The target was adenosylcobinamide kinase from Eubacteriales.

Target sequence: MILITGGSFQGKTEFAVMRFPERERIVHFEEQVRDWIREGLDPICQTERLVKEHPDSVVVIDEIGSGIVPMNQEERIWREAVGRAGCKIAESAVEVYRVMSGIGIRIK

Starting nanobody, numbered sequentially along the chain: QLQLVESGGGLVQAGGSMRLSCAASGSSSTDDAGWHRQAPGKQRELVAAIVEGRTIYDDSVKGRFTISRDNTKNTVYLQMNSLKVEDTAVYYCARYKDNIILKAYWGQGTQVTVSS

Structure prediction before any mutation:
């Protein structure tokens, strides 16, 4: 599994396509986490299933949860879940990249 | 399943132009698409892609190739100008059916041969 992370609009998806063009990819994984929460599913359990079922995929995640925001409870739950799901993916990933301004830096 | 029909390949002289087409049947919920190529004895490589409404190109084809999409025909094109002998390859269209996992569906491949 490959993890690609970074801030919004940093070129993460383009990096994923250019570097790993033949791999299956999951883009906007933070939105998939949101959808699981809204469906009443446990996003960590779903993430573990994804890692097991698609071990060669590329996962693209926005770095979220670092802003100063007076948020409702749903957004706090979501930010925490994305952070925890991202850590779960990173544990299983053979490579981790952080993308900033279109430049990917391997950090694992 | 997506079914893909690639067309437009053939023999062309260096400096010439050619347009490849990739028509899809079946539903897709993403406009993402790509063209890849495989030269003899080499791995398949990305040539051009549409990714979330933006176009990206391999450096070797920038300024010469243009990827585009006609949604009314569910068809993706690769316009290839100023062709070089090193552009000789089998060209494959990649299309996607939107799920949690974006998995590529590939065409059969179309041969492009650039003669000097």
């Amino acid at each position: 599994m490959i993890l690609i992370t970074g801030g919004s609009f940093q070129g993460k998806t383009e990096f994923a396509v250019m570097r790993f063009p033949e791999r299956e990819r999951i883009v906007h994984f933070e939105e998939q986490v949101r959808d699981w929460i809204r469906e009443g599913l446990d996003p960590i359990c779903q993430t573990e299933r994804l890692v097991k079922e698609h071990p060669d995929s590329v996962v693209v995640i926005d770095e979220i949860g670092s802003g100063i925001v007076p948020m409702n409870q749903e957004e706090r739950i979501w930010r925490e879940a994305v952070g925890r799901a991202g850590c779960k993916i990173a544990e299983s990933a053979v490579e981790v990249y952080r993308v900033m301004s279109g430049i990917g830096i391997r950090i694992k | 399943q997506l079914q893909l029909v690639e067309s437009g390949g053939g023999l062309v002289q260096a400096g010439g132009s050619m347009r490849l087409s990739c028509a899809a049947s079946g539903s897709s919920s993403t406009d993402d698409a790509g063209w890849h190529r495989q030269a003899p004895g080499k791995q398949r490589e990305l040539v051009a892609a549409i990714v979330e409404g933006r176009t990206i190109y391999d450096d070797s084809v920038k300024g010469r190739f243009t990827i585009s999409r006609d949604n009314t025909k569910n068809t993706v094109y690769l316009q290839m100008n100023s062709l070089k002998v090193e552009d000789t390859a089998v060209y494959y269209c990649a299309r996607y059916k939107d799920n949690i996992i974006l998995k590529a569906y590939w065409g059969q491949g179309t041969q492009v041969t650039v003669s000097s």

Every structure here was computed, and the binding outcomes came from assessing those predicted interfaces, not from measurements.

Round 1 made K103R and A104L in the binder's CDR3. Lys103 lay against target Glu24, while Ala104 had no stable partner. The variant's affinity was estimated to be close to that of the starting design, which remained the reference (the best design so far). Arg103 formed a salt bridge with Glu24 and Leu104 reached target Glu22, but binder His36 lost its hydrogen bond to Glu22, perhaps offsetting the gains.

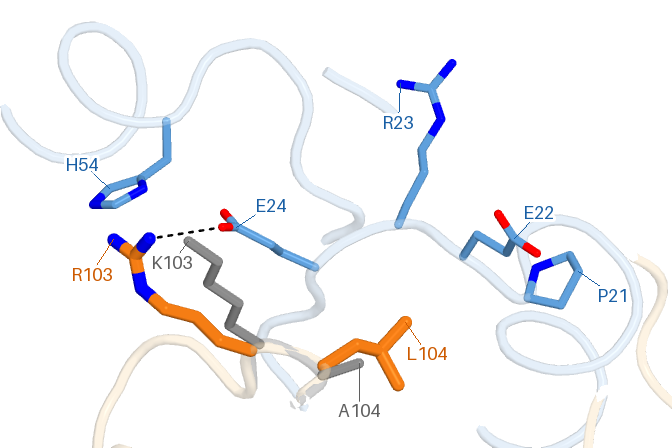
K103R and A104L near target Glu22 and Glu24, with old side chains gray, new ones orange and target residues blue. The close-ups each come from a single predicted structure, whose polar contacts are dashed; a bond that most other predictions lack is treated as absent in the text.

Round 2 paired V51L in CDR2 with L102Y in CDR3. Val51 touched target Thr13 and Val17; Leu102 touched target Val27 and Arg25, sharing a backbone hydrogen bond with the latter. The prediction versus the reference: weaker. Tyr102 kept those contacts, while Leu51 traded Thr13 for Glu14, possibly fitting that target helix less well.

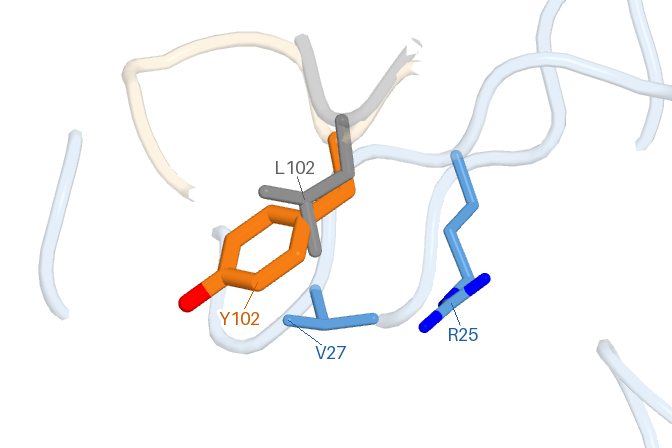
L102Y beside target Arg25 and Val27.

Round 3 combined V51L with I100T in CDR3, where Ile100 touched target Gln32. For this binder, the pair was predicted to hinder binding severely. The nanobody docked differently, with Leu51 against target Arg25 and Thr100 hardly engaged. Disturbing both hydrophobic contacts may have undermined the original arrangement.

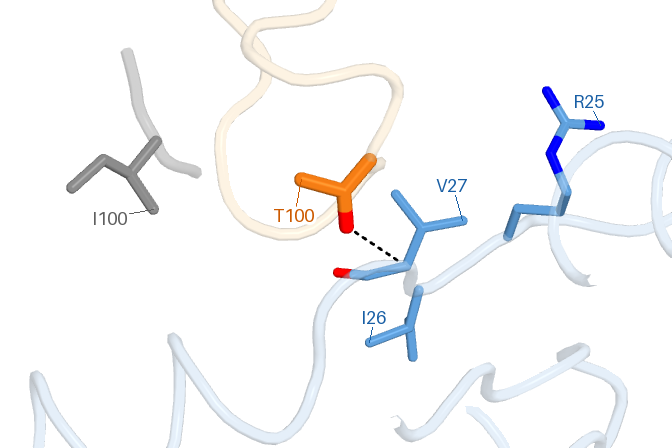
I100T near target Arg25, Ile26 and Val27, with the old binder overlaid on the new pose.

Round 4 tried Y57V in CDR2 and Y96D in CDR3. Tyr57 grazed target Met18, and Tyr96 rested against target Arg25. The mutations were predicted to leave a poorer binder than the reference. Asp96 formed a salt bridge with Arg25, but binder Leu46 and Ile56 lost target Pro21 and Val17 respectively, which may have cost more.

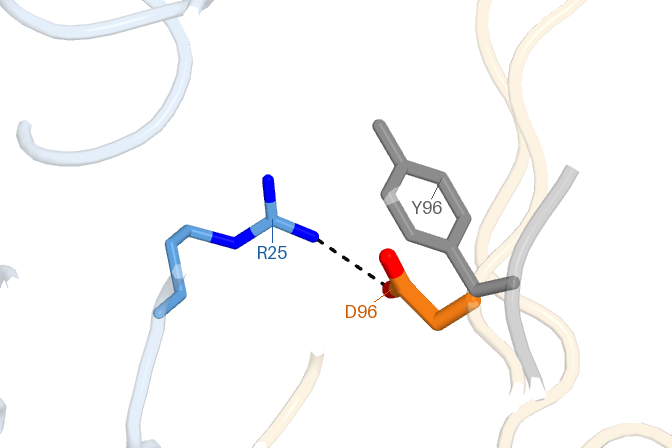
Y96D beside target Arg25.

Round 5 made Y96W and K103R, at positions facing target Arg25 and Glu24. Affinity was estimated to be lower than the reference's. Trp96 still met Arg25 and Arg103 paired with Glu24, but binder framework residues His36 and Trp106 lost target Glu22, a possible cause.

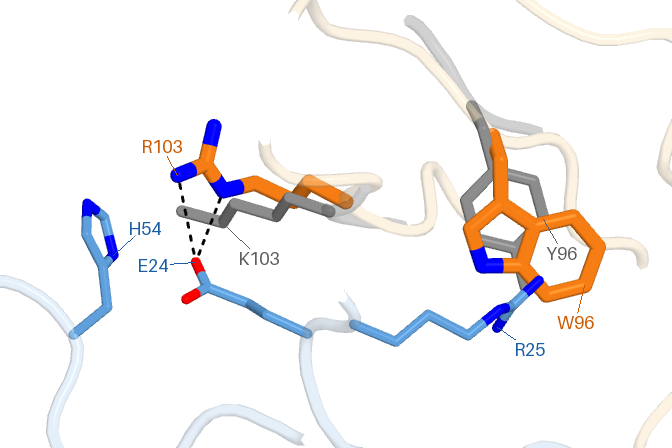
Y96W and K103R near target Glu24 and Arg25.

Round 6 introduced I100F and A104L, replacing the isoleucine on target Gln32 and the unengaged alanine. The prediction versus the reference: stronger, so this became the new reference. Phe100 contacted target Ile26, Phe29, Gln32, Trp36 and Leu50, and its backbone hydrogen-bonded to that of Val27. Leu104 again reached target Glu22. An aromatic ring covering this largely hydrophobic patch was the likelier explanation, though it was not tested alone.

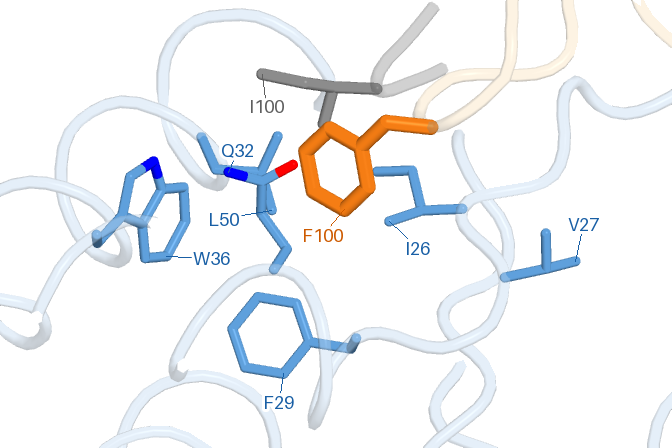
I100F among target Ile26, Phe29, Gln32, Trp36 and Leu50.

Round 7 added T55P in CDR2 with Y96D and I101V in CDR3. Thr55 had no stable partner, Tyr96 hydrogen-bonded to target Arg25, and Ile101 touched target Ile26 and His54. The set was predicted to help binding and was carried forward. Asp96 took over the Arg25 salt bridge from binder Asp32, Val101 added target Glu24, and Pro55 stayed unengaged. Given round 4, the aspartate's value may have depended on its surroundings.

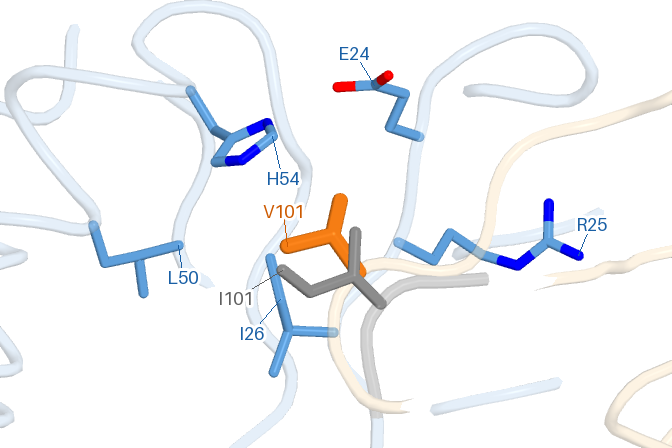
I101V near target Glu24, Ile26 and His54.

Round 8 tried F100L, K103H and L104V, whose original residues touched the target's hydrophobic patch, Glu24 and Glu22 respectively. They were predicted to leave a poorer binder than the reference. Leu100 kept only target Ile26 and Gln32, His103 hydrogen-bonded to Glu24, and Val104 scarcely reached the surface. Less buried surface overall could explain the drop.

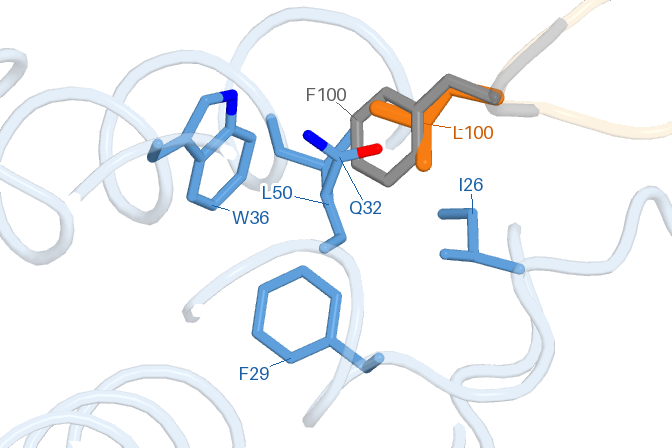
F100L near target Ile26, Gln32 and Trp36.

Round 9 combined V51W and D58Y in CDR2 with F100M. Val51 sat against target Thr13, Glu14 and Val17, Asp58 grazed target Met18, and Phe100 covered the patch. Estimated affinity fell far below the reference's. No reliable docking emerged, so crowding by tryptophan was only a guess.

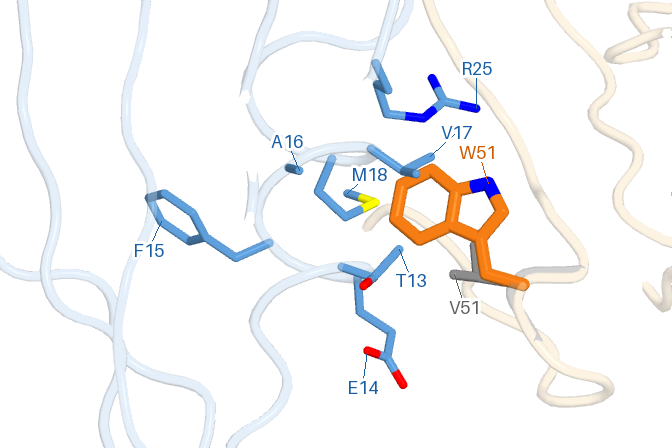
V51W overlaid on the earlier pose, near target Thr13, Glu14 and Val17.

Round 10 made D98G and K103R in CDR3. Asp98 had no lasting contact, and Lys103 touched target Glu24. The computed result versus the reference: stronger, and both were kept. The contacts were unchanged and did not explain the gain, though glycine might have eased the loop's turn.

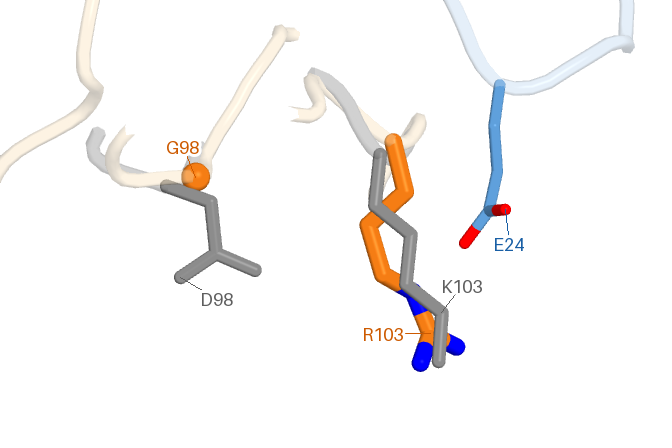
D98G and K103R with target Glu24.

Round 11 tried E52A in CDR2 and L102K. Glu52 touched target Thr13, hydrogen-bonded to target His28 and lay near the target's similarly charged Glu14; Leu102 held the backbone bond to target Arg25. The pair was predicted to hinder binding. Lys102 kept that bond and touched target Val27, whereas Ala52 disengaged, plausibly losing more than it gained by escaping repulsion.

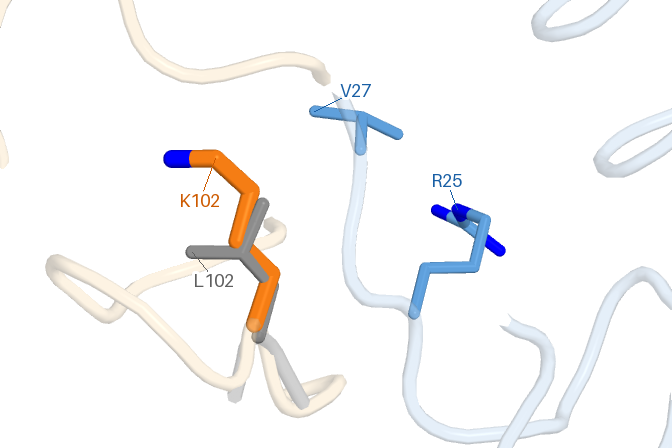
L102K beside target Arg25 and Val27.

Round 12 made S28I, at an unengaged CDR1 position, and D96W, replacing the aspartate paired with target Arg25. Predicted binding was left essentially unchanged from the reference. Ile28 found no partner. Trp96 lay against target Val17 and Arg25 and hydrogen-bonded to the target's Arg23 backbone, while binder Asp32 resumed its Arg25 salt bridge, perhaps compensating.

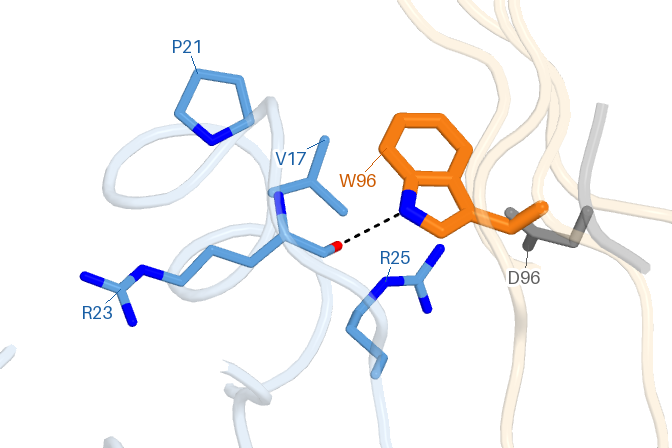
D96W near target Val17, Arg23 and Arg25.

Round 13 paired P55T, away from the contacts, with F100L on the hydrophobic patch. Affinity was estimated to be close to the reference's, and neither was kept. Thr55 stayed unengaged, and Leu100 touched target Trp36 as well as Ile26 and Gln32. That longer reach than in round 8 suggested that leucine could serve in some settings.

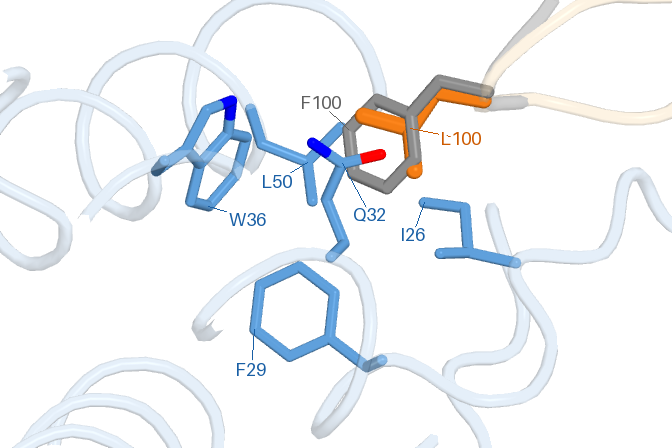
F100L among target Ile26, Gln32, Trp36 and Leu50.

Round 14 combined Y57T, V101A and L102T. Tyr57 grazed target Met18, Val101 touched target Glu24, Ile26 and His54, and Leu102 bonded to the target's Arg25 backbone. The prediction versus the reference: much weaker. These contacts survived and Thr102 even added a hydrogen bond, so they explained little. Reduced hydrophobic bulk in CDR3 was one possibility.

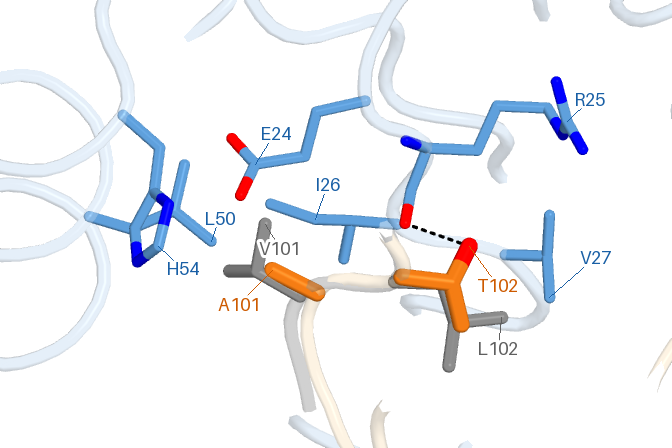
V101A and L102T near target Arg25, Ile26 and His54.

Round 15 made S29P in CDR1 and K97V in CDR3, where neither residue had a stable target partner. The pair was predicted to help binding and joined the reference. Neither new residue engaged the target, leaving the gain unexplained by contacts. Proline and β-branched valine may have steadied the loops.

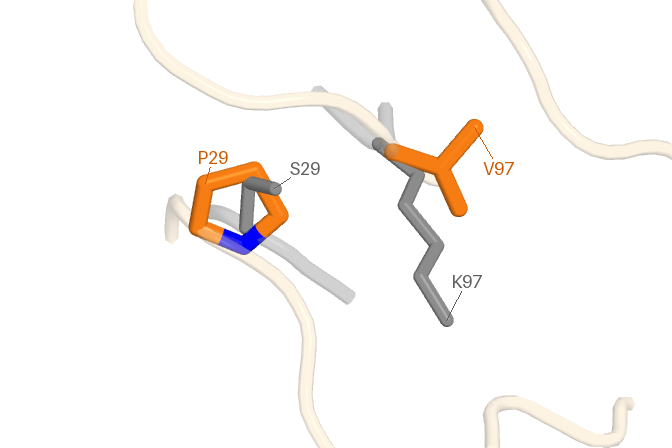
S29P and K97V, with no target residue close enough to draw.

Round 16 tried V51K and V101L, replacing the valines against the target's Thr13 to Val17 stretch and its Glu24, Ile26 and His54. They were predicted to leave a far poorer binder than the reference. The complex could not be placed with confidence; burying a lysine's charge was a plausible problem.

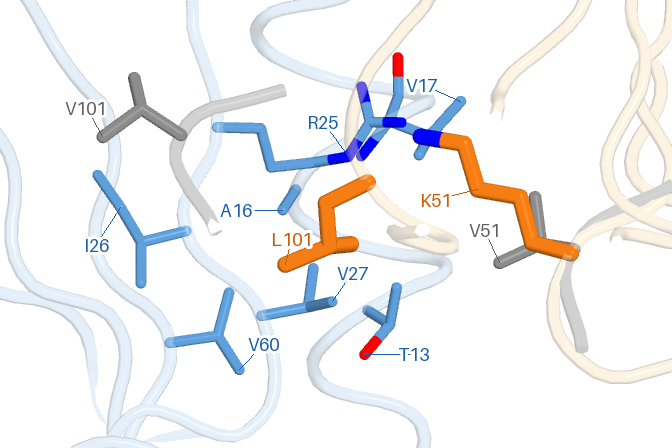
V51K and V101L overlaid on the earlier pose, near target Val17, Arg25 and Ile26.

Round 17 made Y57W and F100Q, where tyrosine skimmed target Met18 and phenylalanine covered the patch. Affinity was estimated to be lower than the reference's. Trp57 remained peripheral. Gln100 hydrogen-bonded to target Gln32 but lost Ile26, Trp36 and Leu50, probably because a polar amide suited them poorly.

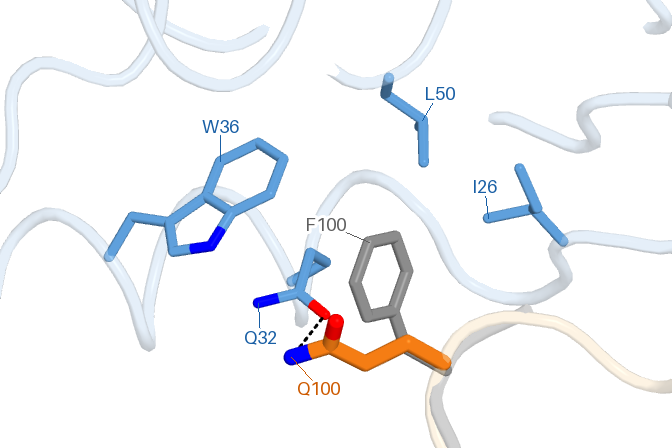
F100Q near target Ile26, Gln32, Trp36 and Leu50.

Round 18 paired E52Q, facing target Thr13 and His28, with L102G, at the backbone bond to target Arg25. The computed result versus the reference: much weaker. Both new residues kept those contacts, which therefore offered no explanation. Glycine's flexibility may have made the bound loop shape costlier to adopt.

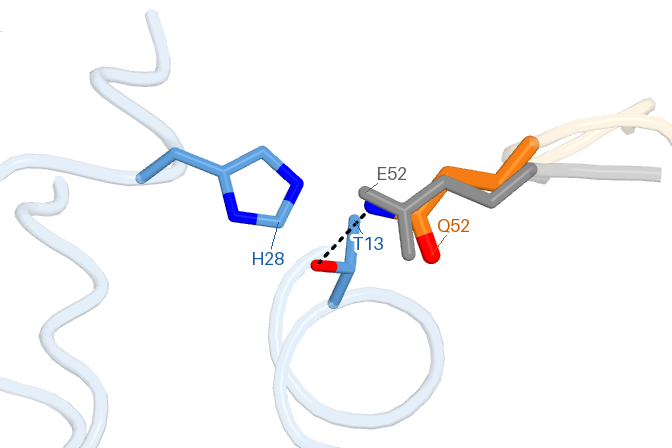
E52Q beside target Thr13 and His28.

Round 19 combined V51K and Y57F. Val51 touched target Thr13, Glu14 and Val17, and Tyr57 brushed target Met18. The pair was predicted to hinder binding severely. Phe57 stayed marginal, while Lys51 kept only Val17 and approached target Arg25, suggesting repulsion between positive charges.

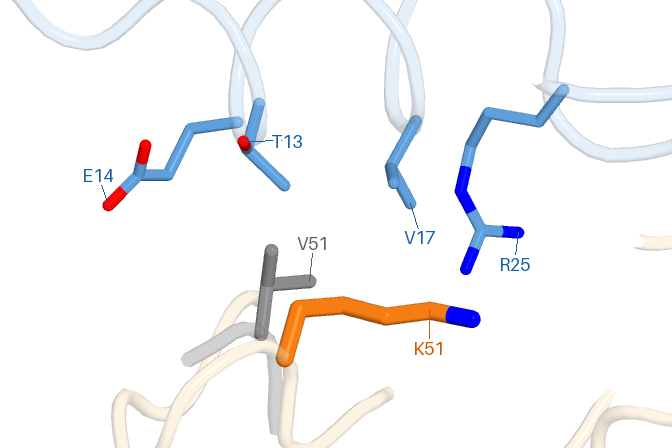
V51K near target Val17 and Arg25.

The best design was the round 15 reference, carrying S29P, T55P, Y96D, K97V, D98G, I100F, I101V, K103R and A104L. It had a confidently modelled interface and was predicted to bind far better than the start.

Final sequence: QLQLVESGGGLVQAGGSMRLSCAASGSSPTDDAGWHRQAPGKQRELVAAIVEGRPIYDDSVKGRFTISRDNTKNTVYLQMNSLKVEDTAVYYCARDVGNFVLRLYWGQGTQVTVSS

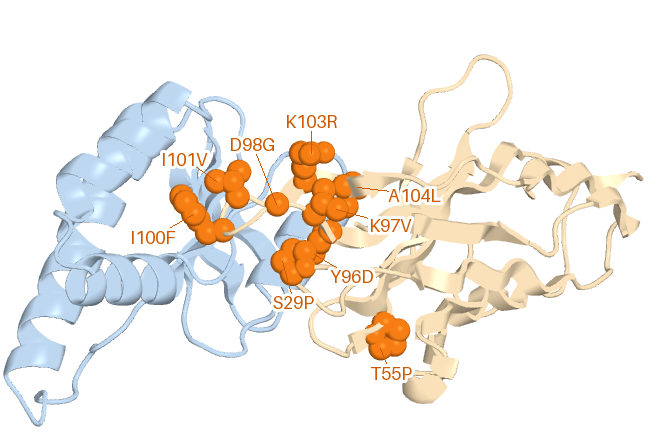
The final complex, with the target pale blue, the binder pale orange and side chains changed from the start as orange spheres.

In the binder's CDR3, the predictions favored a large hydrophobic residue at 100, particularly phenylalanine, against target Ile26, Gln32, Trp36 and Leu50. Beside it they favored aliphatic Val101 and Leu102, the latter backbone-bonded to target Arg25. That arginine also took an acidic partner, binder Asp96 or Asp32. In CDR2 they favored compact, nonpolar Val51 on the target helix, alongside binder Ile56 and framework Leu46, with Glu52 hydrogen-bonding to target His28. Framework Arg44 and Trp106 held target Glu22, and loop mutations outside the contacts also improved predicted binding.

Because mutations came in groups, the warnings were inferences: the predictions disfavored larger or positive side chains at binder position 51, polar ones at 100, and trimming the hydrophobic side chains at 101 and 102 down to alanine, threonine or glycine.